The target was a GAF domain-containing protein from an Actinomycetes bacterium.

Target sequence: MDLDEYIAATVARLHRDERSFDWVGVYVVEGDTLVLGPYEGKPTDHDSIPAGQGVCGAVAASGLTEIVPDVRIRPGHIACDLNTRSEVVVPIVVRGEVFGVLDVDSDTLDAFGEREVGVIERAAKEIAARV

Starting nanobody, numbered sequentially along the chain: QVQLQESGGGLVQAGGSLRLSCAASRSPDIFLSENWYRQPPGMQRELVATISIFGRIKYADSVKGRFTISRDRARNTVYLQMNSLKPEDTGVYYCNAYVYDRRTYKFGDYWGQGTQVTVSS

Computed backbone of the complex, before any changes:
């Protein structure tokens, strides 16, 4: 299975299997931008995100998972949808470098506890193993 | 290392069509995007079309609706279908790939040698 097909299948599984995962997508680092890959959920106007912008840009720079229990009070949050209340962004790390990010949005406030974050982090590691 | 070879350029009258091909050597590396650039006479090289690994496509405004990028993964080949050609489309067309090299763990660009497209009035 090609990498893009694997990522699309992983994103679809996460979106299907987790009721609170209202939008699930991957961005891949290309130079100074994050380029949108496969996603599930409402369409987005953010086909690319400049480096350092939004939660996705911050995670791409830091290489550290960011859990946002309330997007309305997080400085620099980029709203893909007006209904989004919480977000988790997990880096996809390949040999110490950030390849991309796995971004999960929820319309539910504080939707991402230890279990949900663990599911997302495991998926990011599975994607990284395919690079 | 990745090698790219363009073909399909030539001389064509305004209003005509050409199809460019870019064949890539077999590689274990990850092709993050595959791109067409052009260099008009006396001008800087400019992006014409891009297709990402995920199939997302973008075009320069000057070619939208006239040019179509496509990819055949089985043949490791990217195409640029150029319709309704104008004299302003004259230039050297370059194939480019933005690649994650699995041996060096680095991102980089690979370029073909270029193919001449000349559109006469």
């Amino acid at each position: 299975m090609d990498l893009d097909e694997y990522i699309a299948a992983t994103v679809a599984r996460l979106h299907r299997d987790e009721r609170s995962f209202d939008w699930v997508g991957v961005y891949v680092v290309e130079g100074d931008t994050l380029v949108l890959g496969p996603y599930e959920g409402k369409p987005t106007d953010h086909d690319s995100i400049p480096a350092g912008q939004g939660v996705c840009g911050a995670v791409a720079a830091s290489g550290l998972t960011e859990i946002v229990p309330d997007v309305r009070i997080r400085p620099g949050h980029i709203a893909c949808d007006l209904n989004t209340r919480s977000e988790v962004v997990v880096p996809i790390v390949v040999r110490g470098e950030v390849f991309g990010v796995l971004d999960v949005d929820s319309d539910t406030l504080d939707a991402f506890g230890e279990r949900e974050v663990g599911v997302i982090e495991r998926a990011a590691k599975e994607i990284a193993a395919r690079v | 290392q990745v090698q790219l070879q363009e073909s399909g350029g030539g001389l064509v009258q305004a209003g005509g069509s050409l199809r460019l091909s870019c064949a890539a050597s077999r590689s274990p590396d990850i092709f993050l995007s595959e791109n067409w650039y052009r260099q008009p006479p006396g001008m800087q090289r400019e992006l014409v079309a891009t297709i990402s690994i995920f199939g997302r496509i973008k075009y320069a405004d000057s070619v939208k609706g006239r040019f179509t990028i496509s990819r055949d993964r089985a043949r490791n080949t990217v195409y640029l279908q150029m319709n309704s050609l104008k004299p302003e489309d004259t230039g050297v067309y370059y194939c480019n790939a933005y690649v994650y090299d699995r041996r060096t763990y680095k991102f980089g660009d690979y370029w073909g040698q270029g193919t001449q497209v000349t559109v006469s009035s």

All structures and binding outcomes here came from computational predictions, not measurements.

In the starting binder, the CDR1 substitution Ile30→Phe was predicted to reduce binding. Ile30 had only grazed the target's Leu3 and Val131, and with phenylalanine the binder could not be placed reliably. The ring may have been too bulky for this spot. The starting sequence remained the working design.

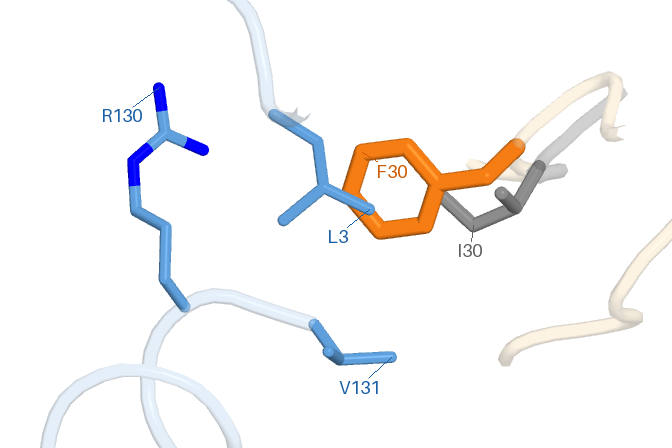
Ile30→Phe beside target Leu3, Arg130 and Val131, with the old side chain in gray, the new one in orange and target residues in blue. Throughout, dashed lines are the polar contacts of just the one model drawn; the text counts only contacts that most of the models share.

The model indicated that Ile53→Asn, in CDR2, greatly weakened the interface. Isoleucine had made glancing contact with target Leu3 and Asp4, while the variant had no dependable bound arrangement and was dropped. A polar amide is costly to pull out of water and probably suited the neighboring leucine poorly.

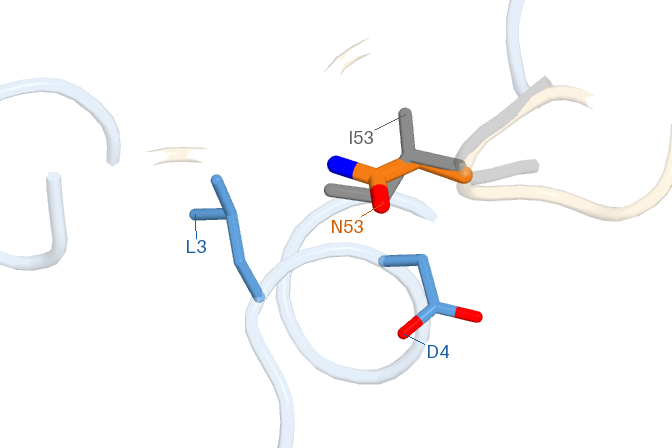
Ile53→Asn, overlaid on the earlier pose near target Leu3 and Asp4.

With Leu32→Ile in CDR1, the variant was predicted to outperform the working design. Both isomers packed against target Val28 and Phe99, but new contacts appeared in CDR3: binder Tyr98 packed against target Gly31, and binder Tyr100 reached target Val94 and Phe99. Moving the side-chain branch closer to the backbone may have helped the loops settle. Ile32 was carried forward.

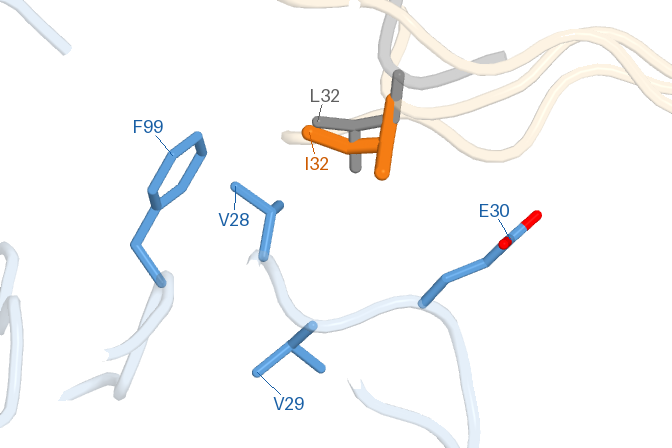
Leu32→Ile among target Val28, Val29, Glu30 and Phe99.

In this binder, Ile53→Met boosted predicted binding and was also kept. Where isoleucine had merely brushed the target's Leu3, methionine packed against it. Taken with the asparagine result, this suggested that the position favored a nonpolar side chain long and flexible enough to reach the target helix.

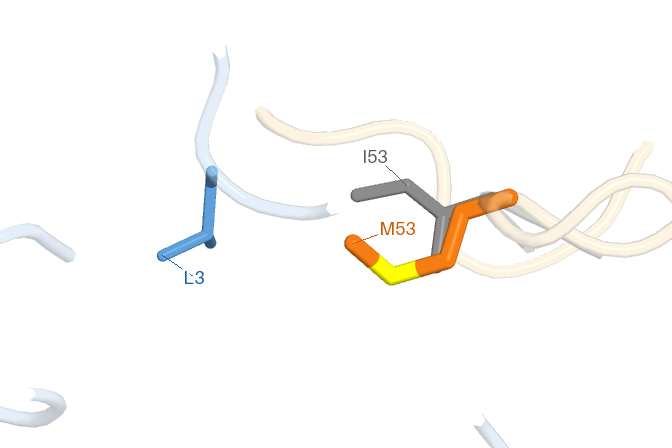
Ile53→Met next to target Leu3.

According to the model, Phe54→Asp in CDR2 severely weakened the interface. The ring had lain against target Asp4, Ile7, Val28, Gly37 and Pro38, spanning helix and strands. The variant lacked a credible pose and was discarded. Aspartate probably left this largely nonpolar patch unfilled while bringing a like charge near target Asp4.

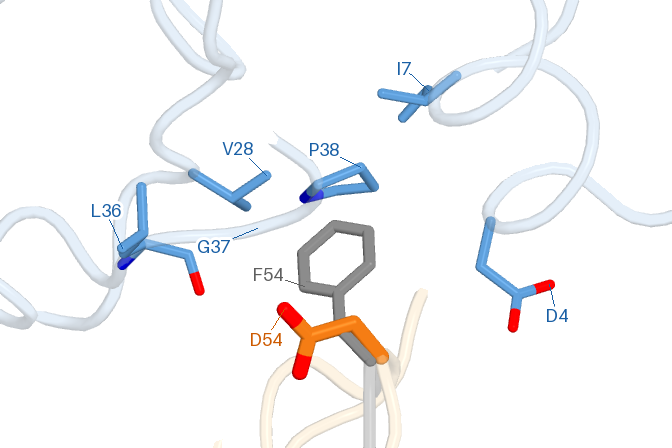
Phe54→Asp, overlaid on the earlier pose among target Asp4, Ile7, Val28, Leu36, Gly37 and Pro38.

When Tyr98→Arg and Phe107→Asn were made together in CDR3, the working design remained by far the better predicted binder. Tyr98 had rested on target Glu30 and Gly31, hydrogen bonding to the latter's backbone, and Phe107 had covered target Val29, Glu97 and Phe99. The variant could not be placed with confidence. Losing two aromatic surfaces was a plausible cause, but neither substitution was tested alone.

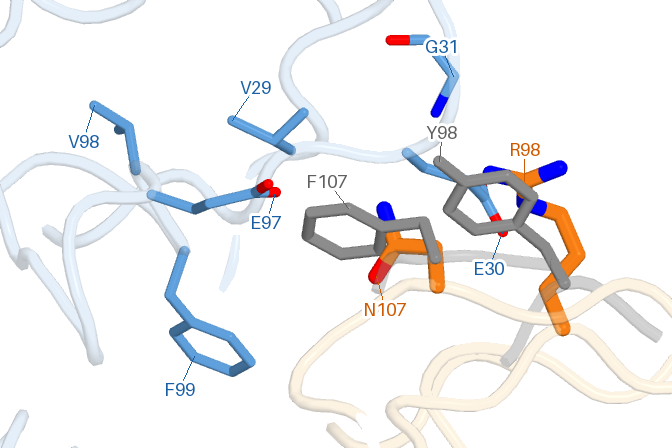
Tyr98→Arg and Phe107→Asn with target Val29, Glu30, Gly31, Glu97, Val98 and Phe99.

The pair Ile30→Leu in CDR1 and Tyr105→Glu in CDR3 sharply reduced predicted binding and was not kept. Ile30 by now packed against target Leu3, Phe99 and Val131, and leucine lost the Val131 contact. Glu105 still lay against target Arg95, replacing tyrosine's hydrogen bond with a salt bridge.

Among other shifts, binder Ile32 left target Val28 and binder Ser33 lost its hydrogen bond to target Glu30, although binder Met53 gained packing. The blame could not be divided, but a new salt bridge was clearly no guarantee of a better modelled interface.

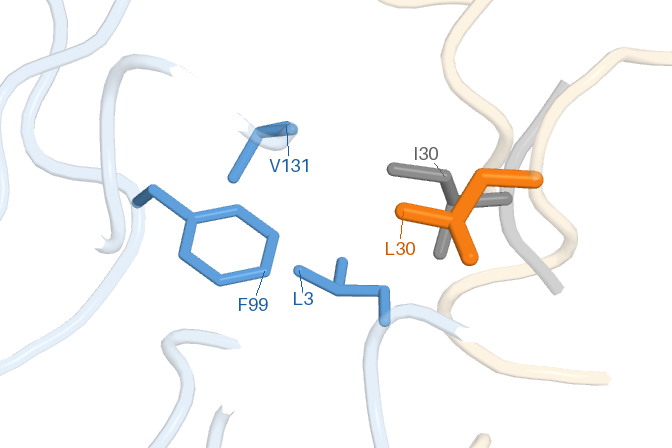
Ile30→Leu near target Leu3, Phe99 and Val131.

Modelling showed that Phe54→Met with Lys106→Tyr left the interface much weaker, so both were set aside. Lys106, in CDR3, had scarcely touched target Glu97, whereas Phe54 had covered the broad patch around target Ile7 and Val28. No reliable pose emerged. Loss of that ring seemed the likelier cause, though the new tyrosine could not be excluded.

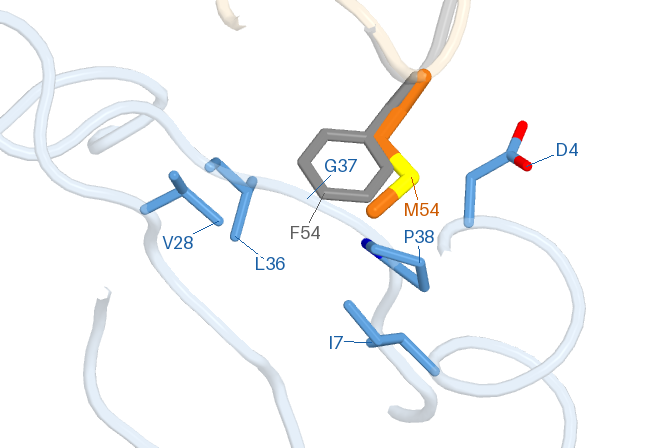
Phe54→Met, overlaid on the earlier pose among target Asp4, Ile7, Val28, Leu36, Gly37 and Pro38.

With Ser33→Pro in CDR1, the variant fell far behind the working design in predicted binding. Serine had hydrogen bonded to target Glu30, and the proline variant found no convincing placement. Proline has neither a hydroxyl nor a backbone NH to donate, and its ring may also have distorted the loop.

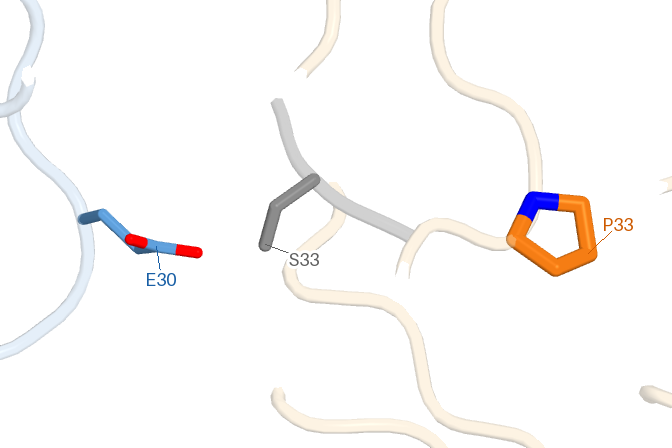
Ser33→Pro, overlaid on the earlier pose beside target Glu30.

In CDR3, Tyr100→Arg greatly reduced computed binding and was rejected. Tyrosine had packed against the target's Phe99 and Val131, while arginine left the binding mode uncertain. A charged group was probably a poor replacement for a ring against these hydrophobic residues.

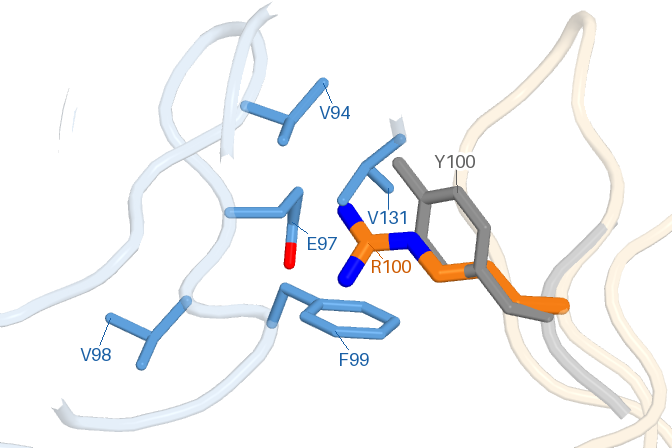
Tyr100→Arg with target Val94, Glu97, Val98, Phe99 and Val131.

The model indicated that Arg56→Leu, in CDR2, badly weakened the interface. Arginine had hydrogen bonded to the backbone of target Leu36 and Gly37 and leaned on Leu36 and Tyr39. Leucine's side chain cannot make such bonds, which may explain why no trustworthy pose was found. Arg56 stayed.

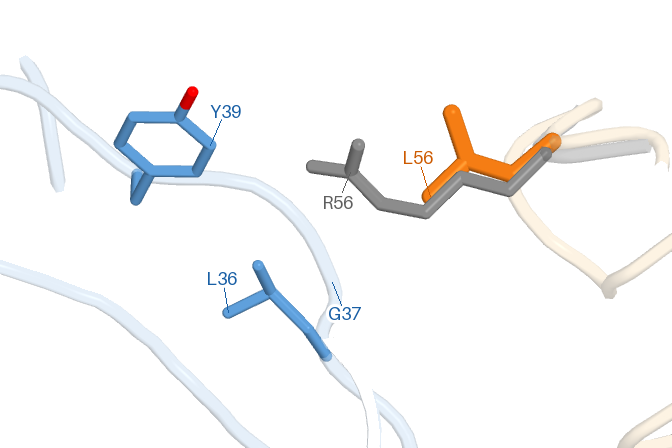
Arg56→Leu, overlaid on the earlier pose near target Leu36, Gly37 and Tyr39.

With Tyr105→Phe, the variant roughly matched the working design in predicted binding and did not replace it. Phenylalanine kept the packing against target Arg95 but gave up the hydrogen bond, suggesting that the hydroxyl contributed little.

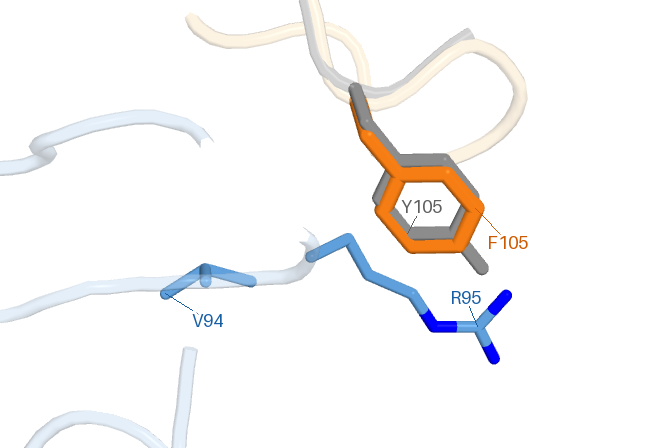
Tyr105→Phe beside target Val94 and Arg95.

Made together, Tyr98→Lys and Tyr100→Phe greatly boosted predicted binding. Lys98 still packed against target Glu30 but lost the contacts with Gly31. Phe100 retained target Phe99 and Val131 and added Val94 and Glu97. Nearby, binder Tyr105 gained target Val94 and lost its hydrogen bond to Arg95.

Removing the hydroxyl may have let the ring at 100 fit more snugly, and lysine may have complemented the charge of target Glu30, although no salt bridge appeared between them. Neither substitution could be credited alone, and both entered the working design.

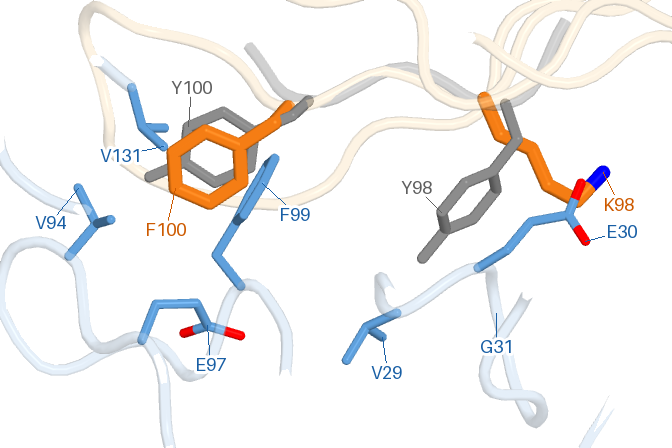
Tyr98→Lys and Tyr100→Phe with target Val29, Glu30, Gly31, Val94, Glu97, Phe99 and Val131.

In the model, Thr104→Ser left the interface about as strong as before. Neither residue at this CDR3 position made steady contact with the target, so the missing methyl group probably mattered little. Thr104 was retained.

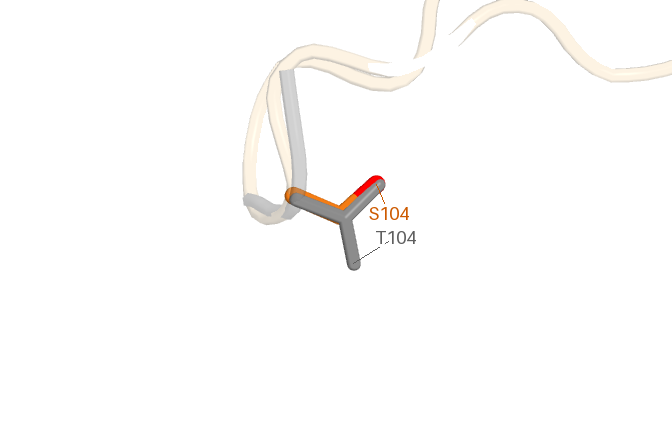
Thr104→Ser, with no target residue close enough to draw.

With Arg103→Gly, the working design was approximately matched as a predicted binder and stayed unchanged. This neighboring position also lacked lasting target contact before and after, which probably explained why it could lose an entire charged side chain.

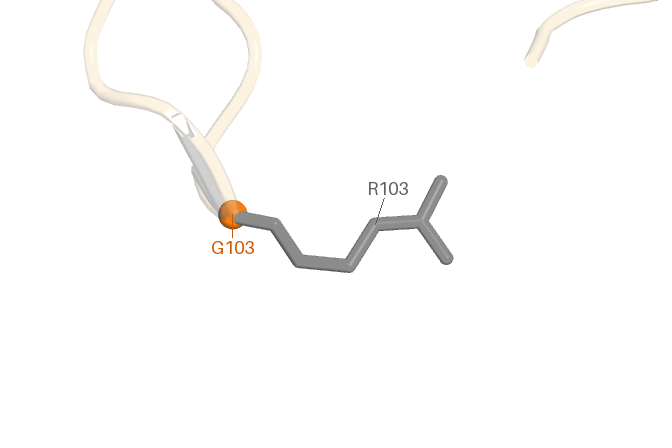
Arg103→Gly, with no target residue within drawing range.

In this binder, Tyr105→Ser hardly altered predicted binding and was not adopted. Serine still touched target Val94 and Arg95, so a ring seemed unnecessary. Elsewhere, binder Arg56 gained a salt bridge to target Asp47, while binder Met53 and Phe107 lost contact with target Leu3 and Phe99, respectively. These changes may have offset one another.

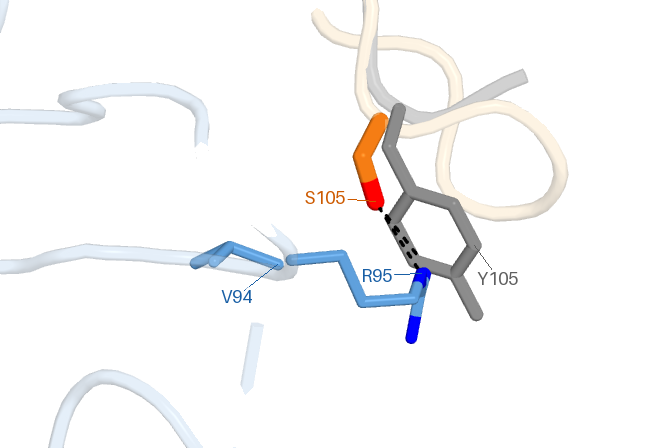
Tyr105→Ser beside target Val94 and Arg95.

The model suggested that Ser33→Asn weakened the interface, so serine stayed. Both residues hydrogen bonded to and packed against target Glu30, and those contacts did not explain the difference. Binder Ile32 did lose its contact with Glu30, hinting that the larger amide disturbed its neighbor.

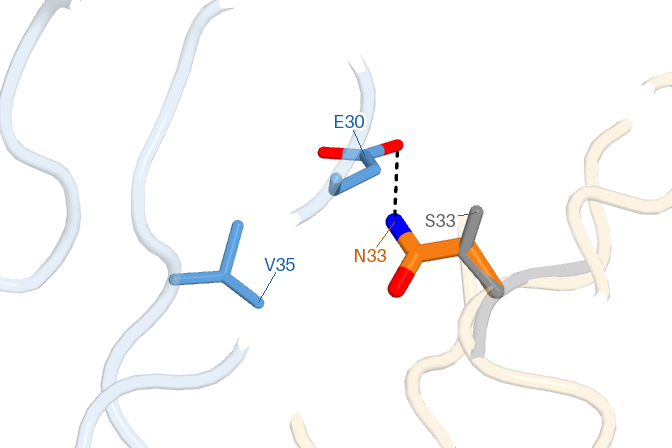
Ser33→Asn near target Glu30 and Val35.

With Tyr105→Val and Gly108→Glu in CDR3, predicted binding was about level with the working design, and neither was kept. Val105 held on to target Val94 and Arg95 and added Glu97, while position 108 made no steady target contact either way. Binder Arg102 gained a backbone hydrogen bond with target Arg95, but the extra contacts brought no clear benefit.

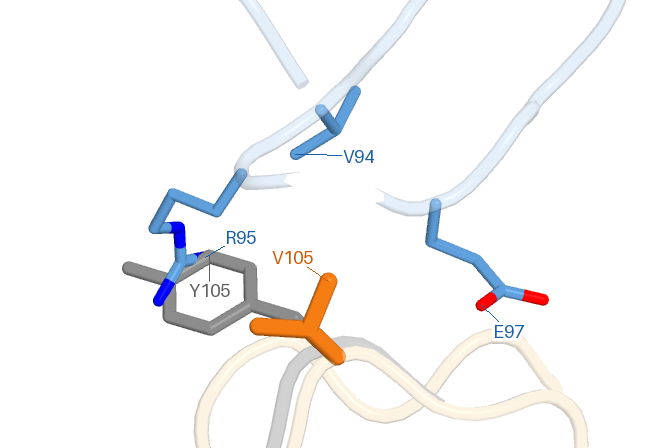
Tyr105→Val with target Val94, Arg95 and Glu97.

The best design overall carried Leu32→Ile, Ile53→Met, Tyr98→Lys and Tyr100→Phe. It was predicted to bind far better than the starting nanobody, with a confidently modelled interface.

Final sequence: QVQLQESGGGLVQAGGSLRLSCAASRSPDIFISENWYRQPPGMQRELVATISMFGRIKYADSVKGRFTISRDRARNTVYLQMNSLKPEDTGVYYCNAKVFDRRTYKFGDYWGQGTQVTVSS

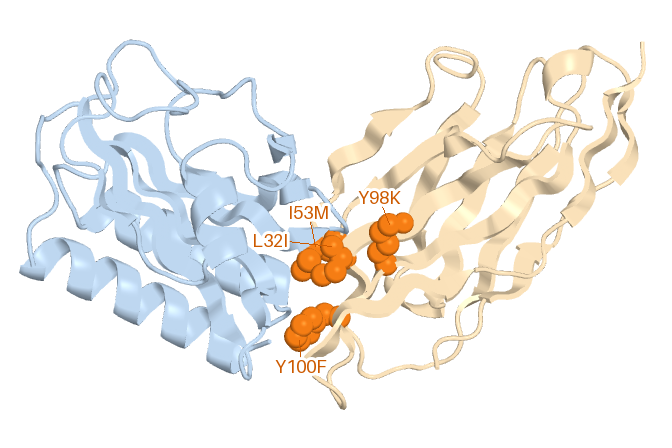
The whole final complex, with the target in pale blue, the binder in pale orange and side chains that differ from the start as orange spheres.

Above all, the predictions favored well-fitted nonpolar side chains over the target's hydrophobic surface. Binder Ile30, Ile32 and Met53 together covered target Leu3, Val28, Phe99 and Val131, and shape appeared to matter, since even isomers differed at position 32. Aromatic rings supplied broad contacts: binder Phe54 around target Ile7, Val28 and Pro38, and binder Phe100 and Phe107 around target Glu97 and Phe99.

Around this core, the predictions favored a small hydrogen-bond donor at binder position 33 for target Glu30, and arginine at 56 for the backbone of target Leu36. Lysine at 98 was supported only in combination with Phe100. Binder Lys58 and Arg73 formed salt bridges with target Asp47 and Asp4, respectively, and binder Arg102 hydrogen bonded to the backbone of target Arg130, though none of the three was varied.

Binder positions 103, 104 and 108 tolerated the substitutions tried, and 105 accepted phenylalanine, serine or valine. The predictions argued against phenylalanine at 30, proline or asparagine at 33, leucine at 56, and the polar or charged replacements tried at 53, 54 and 100, where the binder met nonpolar parts of the target.